The target is a bacterial protein related to the glycosyltransferase PssE, possibly a single domain of it.

Target sequence: MIFITVGTQAPFDRLVALIDKWPEINQYECFAQVANSKYIPQNIPFTNFLDERSFNERFDKAKIIISHAGMGTIISCLKSKKIILTLPRLGEYQEHRNNHQLDTTASLAERGYIYPIFNENDLVDRLSKLADLKCLKSIDDYASISLINFIKGELNNH

Starting nanobody, numbered sequentially along the chain: QVQLQESGGGLVQAGGSLRLSCAASGTISGIIYMGWYRQAPGKERELVAGINYYGSTTYADSVKSRFTISRDNAKNTVYLQMNSLKPEDTAVYYCAARRNSPDGKLYWGQGTQVTVSS

The predicted pose of the binder on its target:
Amino acid sequence: MIFITVGTQAPFDRLVALIDKWPEINQYECFAQVANSKYIPQNIPFTNFLDERSFNERFDKAKIIISHAGMGTIISCLKSKKIILTLPRLGEYQEHRNNHQLDTTASLAERGYIYPIFNENDLVDRLSKLADLKCLKSIDDYASISLINFIKGELNNH
Amino acid sequence: QVQLQESGGGLVQAGGSLRLSCAASGTISGIIYMGWYRQAPGKERELVAGINYYGSTTYADSVKSRFTISRDNAKNTVYLQMNSLKPEDTAVYYCAARRNSPDGKLYWGQGTQVTVSS
Repeated sequence: MIFITVGTQAPFDRLVALIDKWPEINQYECFAQVANSKYIPQNIPFTNFLDERSFNERFDKAKIIISHAGMGTIISCLKSKKIILTLPRLGEYQEHRNNHQLDTTASLAERGYIYPIFNENDLVDRLSKLADLKCLKSIDDYASISLINFIKGELNNH
Repeated sequence: QVQLQESGGGLVQAGGSLRLSCAASGTISGIIYMGWYRQAPGKERELVAGINYYGSTTYADSVKSRFTISRDNAKNTVYLQMNSLKPEDTAVYYCAARRNSPDGKLYWGQGTQVTVSS
């Protein structure tokens, strides 16, 4: 199962539309939490918000998480050893005030923690080979001083 | 609890036509998507065509202009009109459906064989 989440603070229409308009998504079990999205999904099952219990049920059942590059979501995935595909919010699309999520995505991808998604082709490439996706590094393996300092830095910027 | 029943498969000569039907029953309220998929021996299952609740359709490139998906909302049935059939269209054809449900479940029919002889 694939769980798509954009967090609770802001919609992320570009992510939601990218997934919903990908024709091959309809052969996968999936569910999307989309906040106050102006884009209304037409093909995938969705809700705007989930209470904590319902969110945890979807999160726990999911093998793959597709999300924005919010540190709260990323940390939860790394602690739970989820396969995470991350599309960063971009300042040029007014999805964020700056390109901080882009820097977060690049840094965590270089460190081997996440699968970065920057466009539809990246998504298609990753999902077309679902059996080849694997759980990457996680926080529970061990905590390096450099990772701890990076996470602390990201939490302080928010 | 969605049950899907496919019909209309069979043997046909190249250049011929077939019409597949998929009837949905059970808990059919909230179905947002129905689609046709096919699997040839030794190959992975692939999308053929899909239609959503709003009537928007999607087709695989290999079947564009030859196949048409349609729906009858009163009968909870989708159809696949397959024209100009080719030997490479030989496969088991599966109907799939999903509801707008938090479980994210995808329901499958049992499949119907389509064989296109040259």

All structures and effects described here come from a prediction model rather than measurement, and may not reflect real binding.

The D103N/L106D variant's predicted affinity for the target fell sharply from that of the starting nanobody, which remained the parent. In the parent's CDR3, L106 lay against target Q27 and made a backbone hydrogen bond to target E29, while D103 only grazed target M1. The variant could not be placed reliably. An aspartate at 106 would remove a hydrophobic side chain and put a negative charge near E29, a plausible cause, though D103N may have contributed.

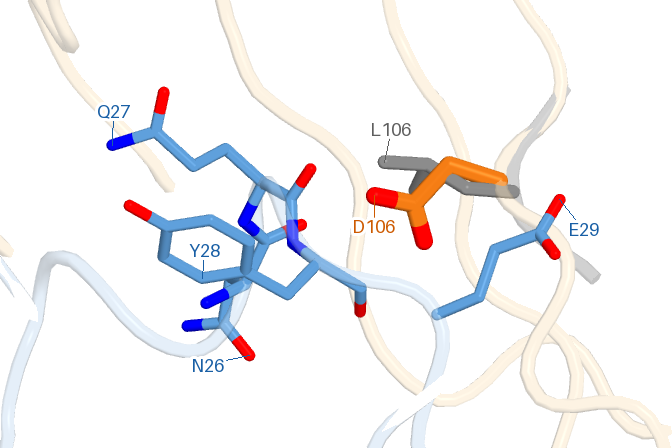
L106D laid onto the parent's pose near target N26, Q27, Y28 and E29, with the old side chain gray, the new one orange and target residues blue. Dashes in these pictures mark polar contacts in a single prediction; the text follows the consensus of the predictions, so the two can differ.

When R99F/P102W was introduced, the predicted verdict for binding was severe impairment, and both mutations were dropped. Binder P102 had rested on target F31, with its backbone hydrogen-bonded to target R58, and its CDR3 neighbor R99 had just brushed target P45. No dependable pose emerged. Two bulky aromatics may have been more than this loop could accommodate.

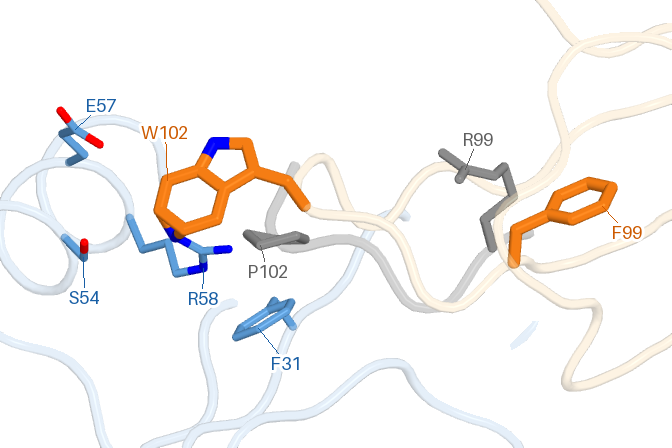
P102W and R99F with target F31, S54, E57 and R58.

With Y33E/Y54L, the binder was expected to bind far less readily, so the parent stayed. Its Y33, in CDR1, had leaned on target N26, and its Y54, in CDR2, on target Q42. Aromatic rings can lie flat against such amide side chains. The design gave up both rings, and the model no longer settled on a complex.

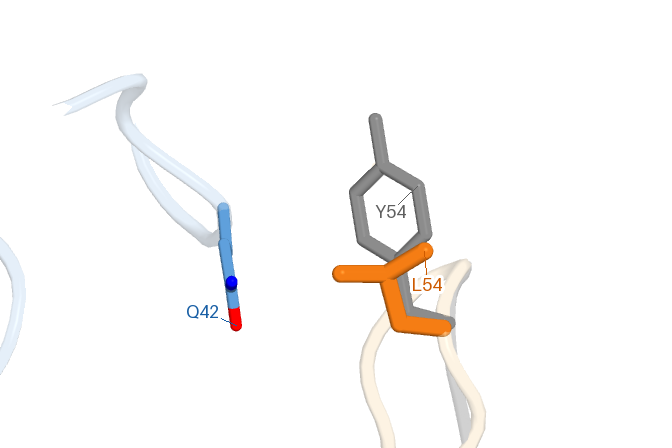
Y54L laid onto the parent's pose beside target Q42.

In this model, Y33N/D103Q appeared to leave the binder much worse at binding, and it was set aside. Its position on the target was uncertain. Binder D103 had contributed little direct contact, so one suspect is the asparagine at 33, perhaps too short to cover target N26 as tyrosine had.

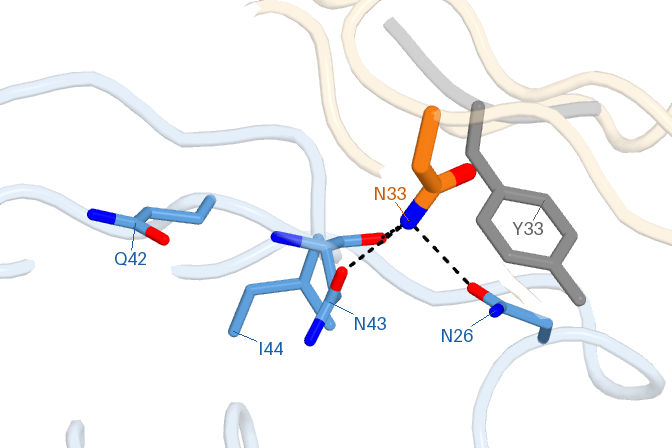
Y33N with target N26, Q42, N43 and I44.

The Y33R/P102L variant's computed affinity increased, and it became the parent. Binder R33 kept the contact with target N26 and also reached target N43, forming a hydrogen bond there. Arginine's long chain and hydrogen-bond donors suit a pair of exposed amides. Binder L102, a hydrophobic partner for target F31, retained proline's contact with that ring and the backbone bond to R58.

Nearby, framework Y37 gained a hydrogen bond to the backbone of target N26, binder R98 switched from that backbone to the N26 side chain, and binder N52 stopped resting against target Q42. Either mutation, or both, could have supplied the gain.

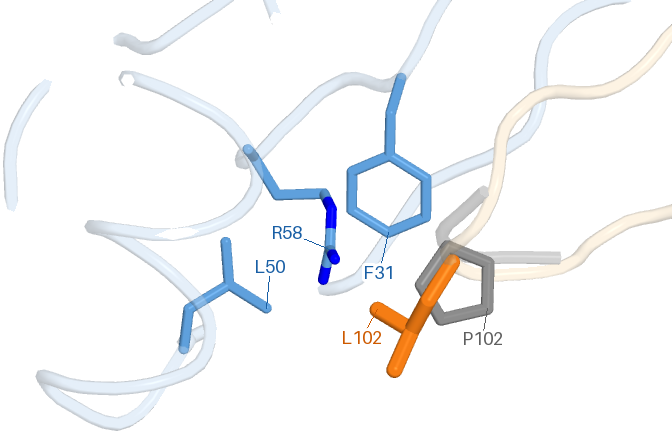
P102L with target F31, L50 and R58.

With I32A/Y54F added to this new parent, the modelled verdict was a large impairment, and neither was kept. Binder I32, in CDR1, had nestled against I44 and P45, a hydrophobic spot on a target loop. Alanine would leave much of that spot uncovered, while phenylalanine at 54 would remove only a hydroxyl from the ring beside target Q42. That makes I32A the likelier culprit, although there was no trustworthy pose to check.

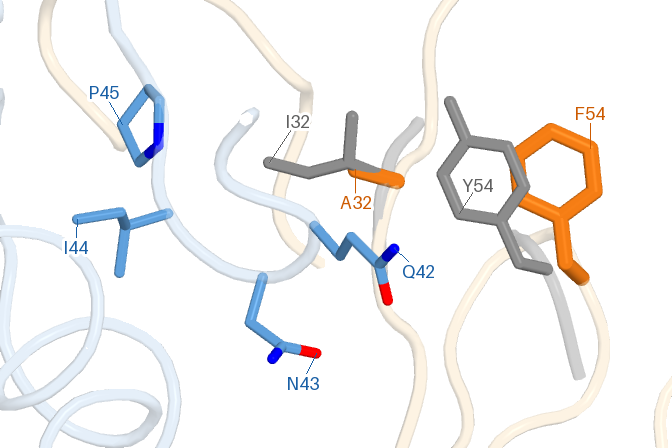
Y54F and I32A laid onto the parent's pose near target Q42, N43, I44 and P45.

Carrying I32W/Y54T, the binder was predicted to engage the target far less readily, and the parent was retained. The model found no convincing arrangement. Tryptophan is hydrophobic like isoleucine but may be too broad for the space by target I44 and P45, and threonine offers much less reach toward target Q42.

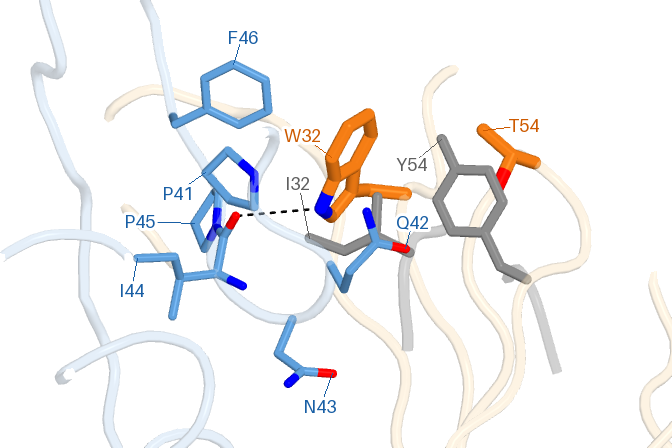
I32W and Y54T with target P41, Q42, N43, I44, P45 and F46.

R98T/G104F appeared in the model to make the binder much poorer at binding, and it was discarded. Binder R98 had been a hub in CDR3, hydrogen-bonding to target N26 and the backbones of I25 and Y28 while lying against N26 and P45. Threonine could hardly span that network. Binder G104 had paired backbone to backbone with C30 on a target strand, a close approach that a phenyl ring might obstruct. Either change could explain why a clear pose was lost.

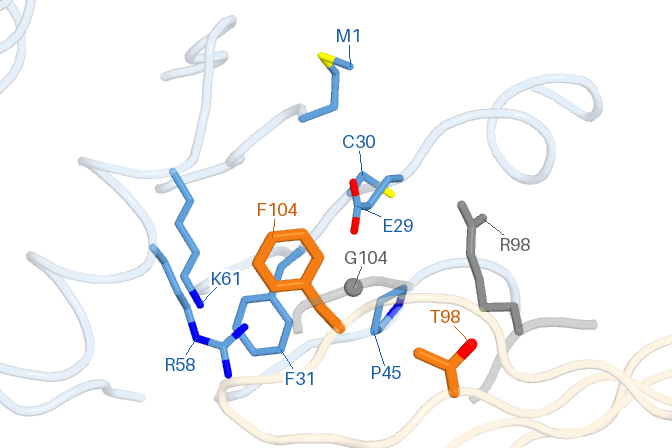
R98T and G104F with target M1, E29, C30, F31, P45, R58 and K61.

The R33Y/Y54L variant's predicted affinity decreased, leaving the parent in place. The restored binder Y33 touched target N26 but lost arginine's reach to N43, while L54 still met target Q42. Binder N52 regained contact with Q42 and binder L106 picked up target N26, but hydrogen bonds from R98 to the I25 backbone and from L106 to E29 disappeared.

The result fits a preference for arginine at 33, without isolating it. Since leucine at 54 allowed a defined complex here, glutamate may have been the larger problem in Y33E/Y54L, though that design also lacked L102.

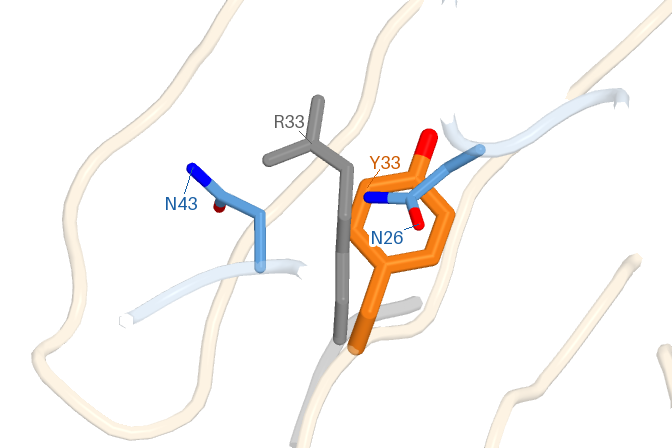
R33Y with target N26 and N43.

Once N52L/K105Y was introduced, the computed verdict was heavy impairment, and the pair was not carried forward. Binder N52, in CDR2, had hydrogen-bonded to target N43, which leucine's side chain cannot do despite its similar size. Binder K105, in CDR3, had only skimmed target E29, but its positive charge may have helped near that acid. Both polar features were removed, and the docking became unreliable.

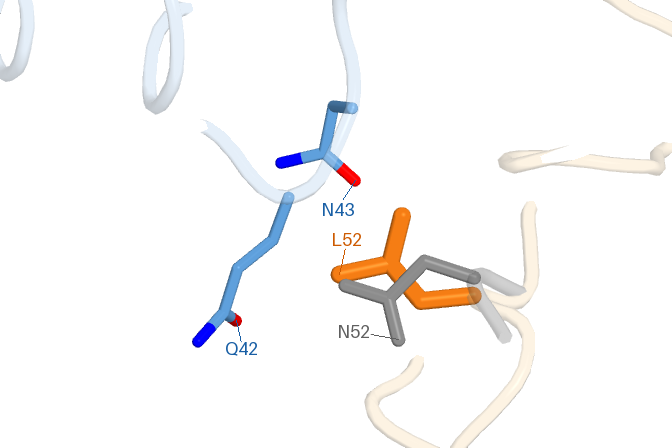
N52L laid onto the parent's pose near target Q42 and N43.

With Y53A/Y54R, the binder was expected to bind more readily, and this design took over as the parent. Binder R54 lay against target Q42 as tyrosine had, and added a hydrogen bond to it. Once again an arginine had met a target amide. Binder R98 also shifted its bond from the N26 side chain back to the backbone. Position 53 had no consistent target contact before or after, so R54 offers the more direct explanation, though alanine could have helped by altering CDR2's shape.

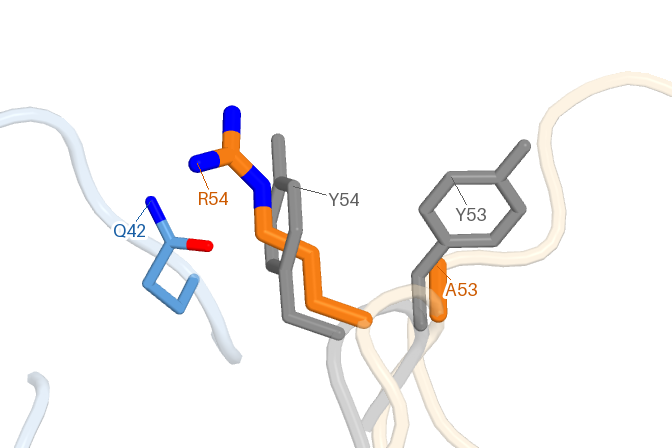
Y54R and Y53A with target Q42.

In this model, R33K/D103F seemed to leave the binder far weaker, and it was rejected. In the current parent, R33 rested against target N26 and N43, though its earlier hydrogen bond was no longer evident, and D103 sat at the fringe of target M1 and K61. The variant had no well-defined pose. Lysine keeps the charge but lacks arginine's flat guanidinium group, and phenylalanine removes an acid near K61, so either could have mattered.

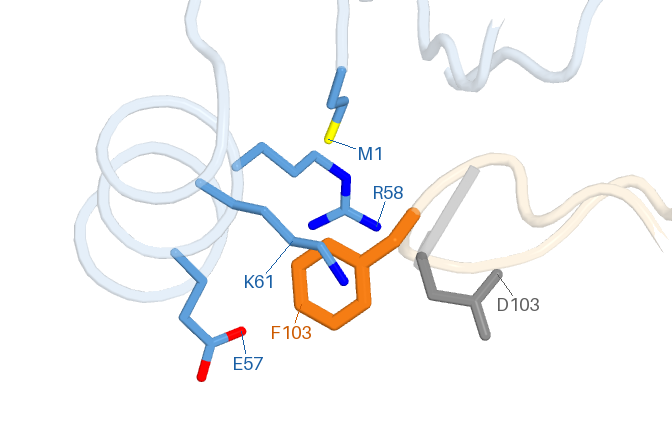
D103F with target M1, E57, R58 and K61.

The R54Y/D103E variant's modelled affinity dropped steeply, so the parent was unchanged. Binder Y54 still touched target Q42 but lost arginine's hydrogen bond. Binder E103 gained a backbone hydrogen bond to target K61, and R98 traded its bond to the N26 backbone for bonds to that side chain and the N43 backbone. The decline is consistent with R54 being useful, but these contacts do not account for its size.

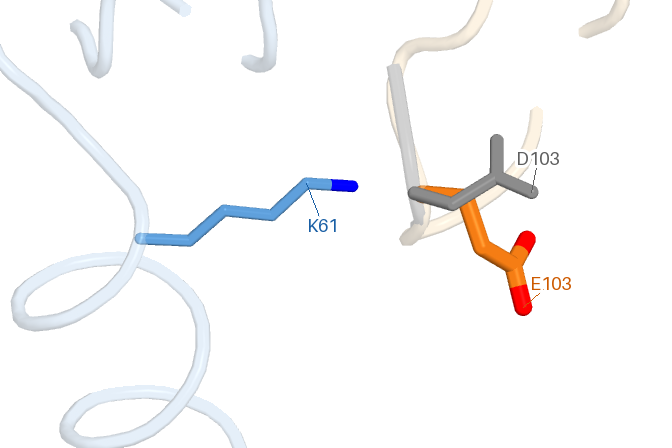
D103E with target K61.

On introducing I32H/S101Y, the predicted verdict was major impairment, and the parent stood. Binder I32 had been tucked against target N43, I44 and P45, where a flat, more polar histidine may fit poorly. Binder S101 had lightly touched target F31 and P45, and tyrosine might crowd CDR3 there. Without a credible complex, the two effects could not be told apart.

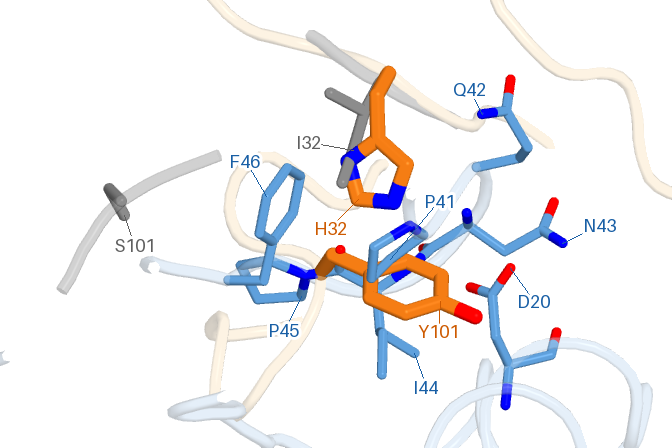
I32H and S101Y laid onto the parent's pose near target D20, P41, Q42, N43, I44, P45 and F46.

Bearing I32R/T58V, the binder was computed to bind much less readily, and these mutations were left behind. The model could not position it with confidence. Arginine at 32 would bring a charge to the hydrophobic surface of target I44 and P45, a different setting from the amides facing 33 and 54. Binder T58, in CDR2, had sat against target P23. Valine preserves its shape and looks the milder change, although it loses a hydroxyl.

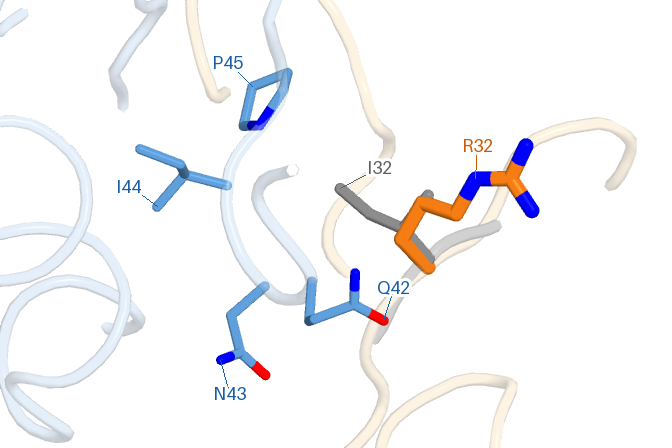
I32R laid onto the parent's pose near target Q42, N43, I44 and P45.

G104Q/L106N appeared to leave the modelled binder far worse at binding, and it was not adopted. In the parent, G104 and L106 held CDR3 to target C30 and E29 through backbone hydrogen bonds, with the leucine spread across Q27, Y28 and E29. No reliable pose survived. As in the earlier designs at these positions, adding a side chain at 104 may have hindered the backbone pairing, and a polar residue at 106 may have covered the surface less well.

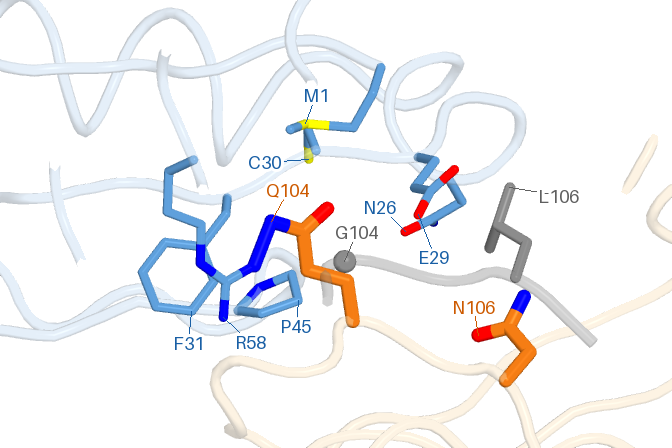
G104Q and L106N with target M1, N26, E29, C30, F31, P45 and R58.

The best design overall carried Y33R/Y53A/Y54R/P102L. It was predicted to bind far better than the starting nanobody, with moderate confidence in its interface.

Final sequence: QVQLQESGGGLVQAGGSLRLSCAASGTISGIIRMGWYRQAPGKERELVAGINARGSTTYADSVKSRFTISRDNAKNTVYLQMNSLKPEDTAVYYCAARRNSLDGKLYWGQGTQVTVSS

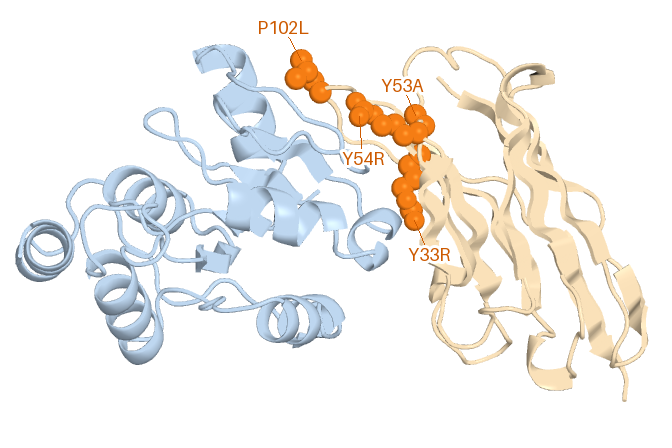
The final complex, with the target pale blue, the binder pale orange and side chains that differ from the start as orange spheres.

For this target, the predictions favor long hydrogen-bond donors facing its exposed amides: binder R33 against N26 and N43, R54 against Q42, and R98 reaching the backbone of I25, N26 and Y28. Shorter polar links complete the network, from binder N52 to N43, N100 to the F46 backbone and Y37 to the N26 backbone.

They also favor medium-sized aliphatic side chains, with binder I32 on I44 and P45, L102 on F31, and L106 over Q27 to E29. Binder L47 and T58 cover target P23, and glycine at 104 lets CDR3 pair closely with the backbone of C30.

The predictions argue against making position 32 much smaller, bulkier or more polar, shortening 33 or 98, enlarging 104, or putting a small polar residue at 106. Even the lightly engaged D103 was never replaced in a design that improved. Because every mutation came with a partner, these preferences are inferences from pairs, best supported where several designs agreed.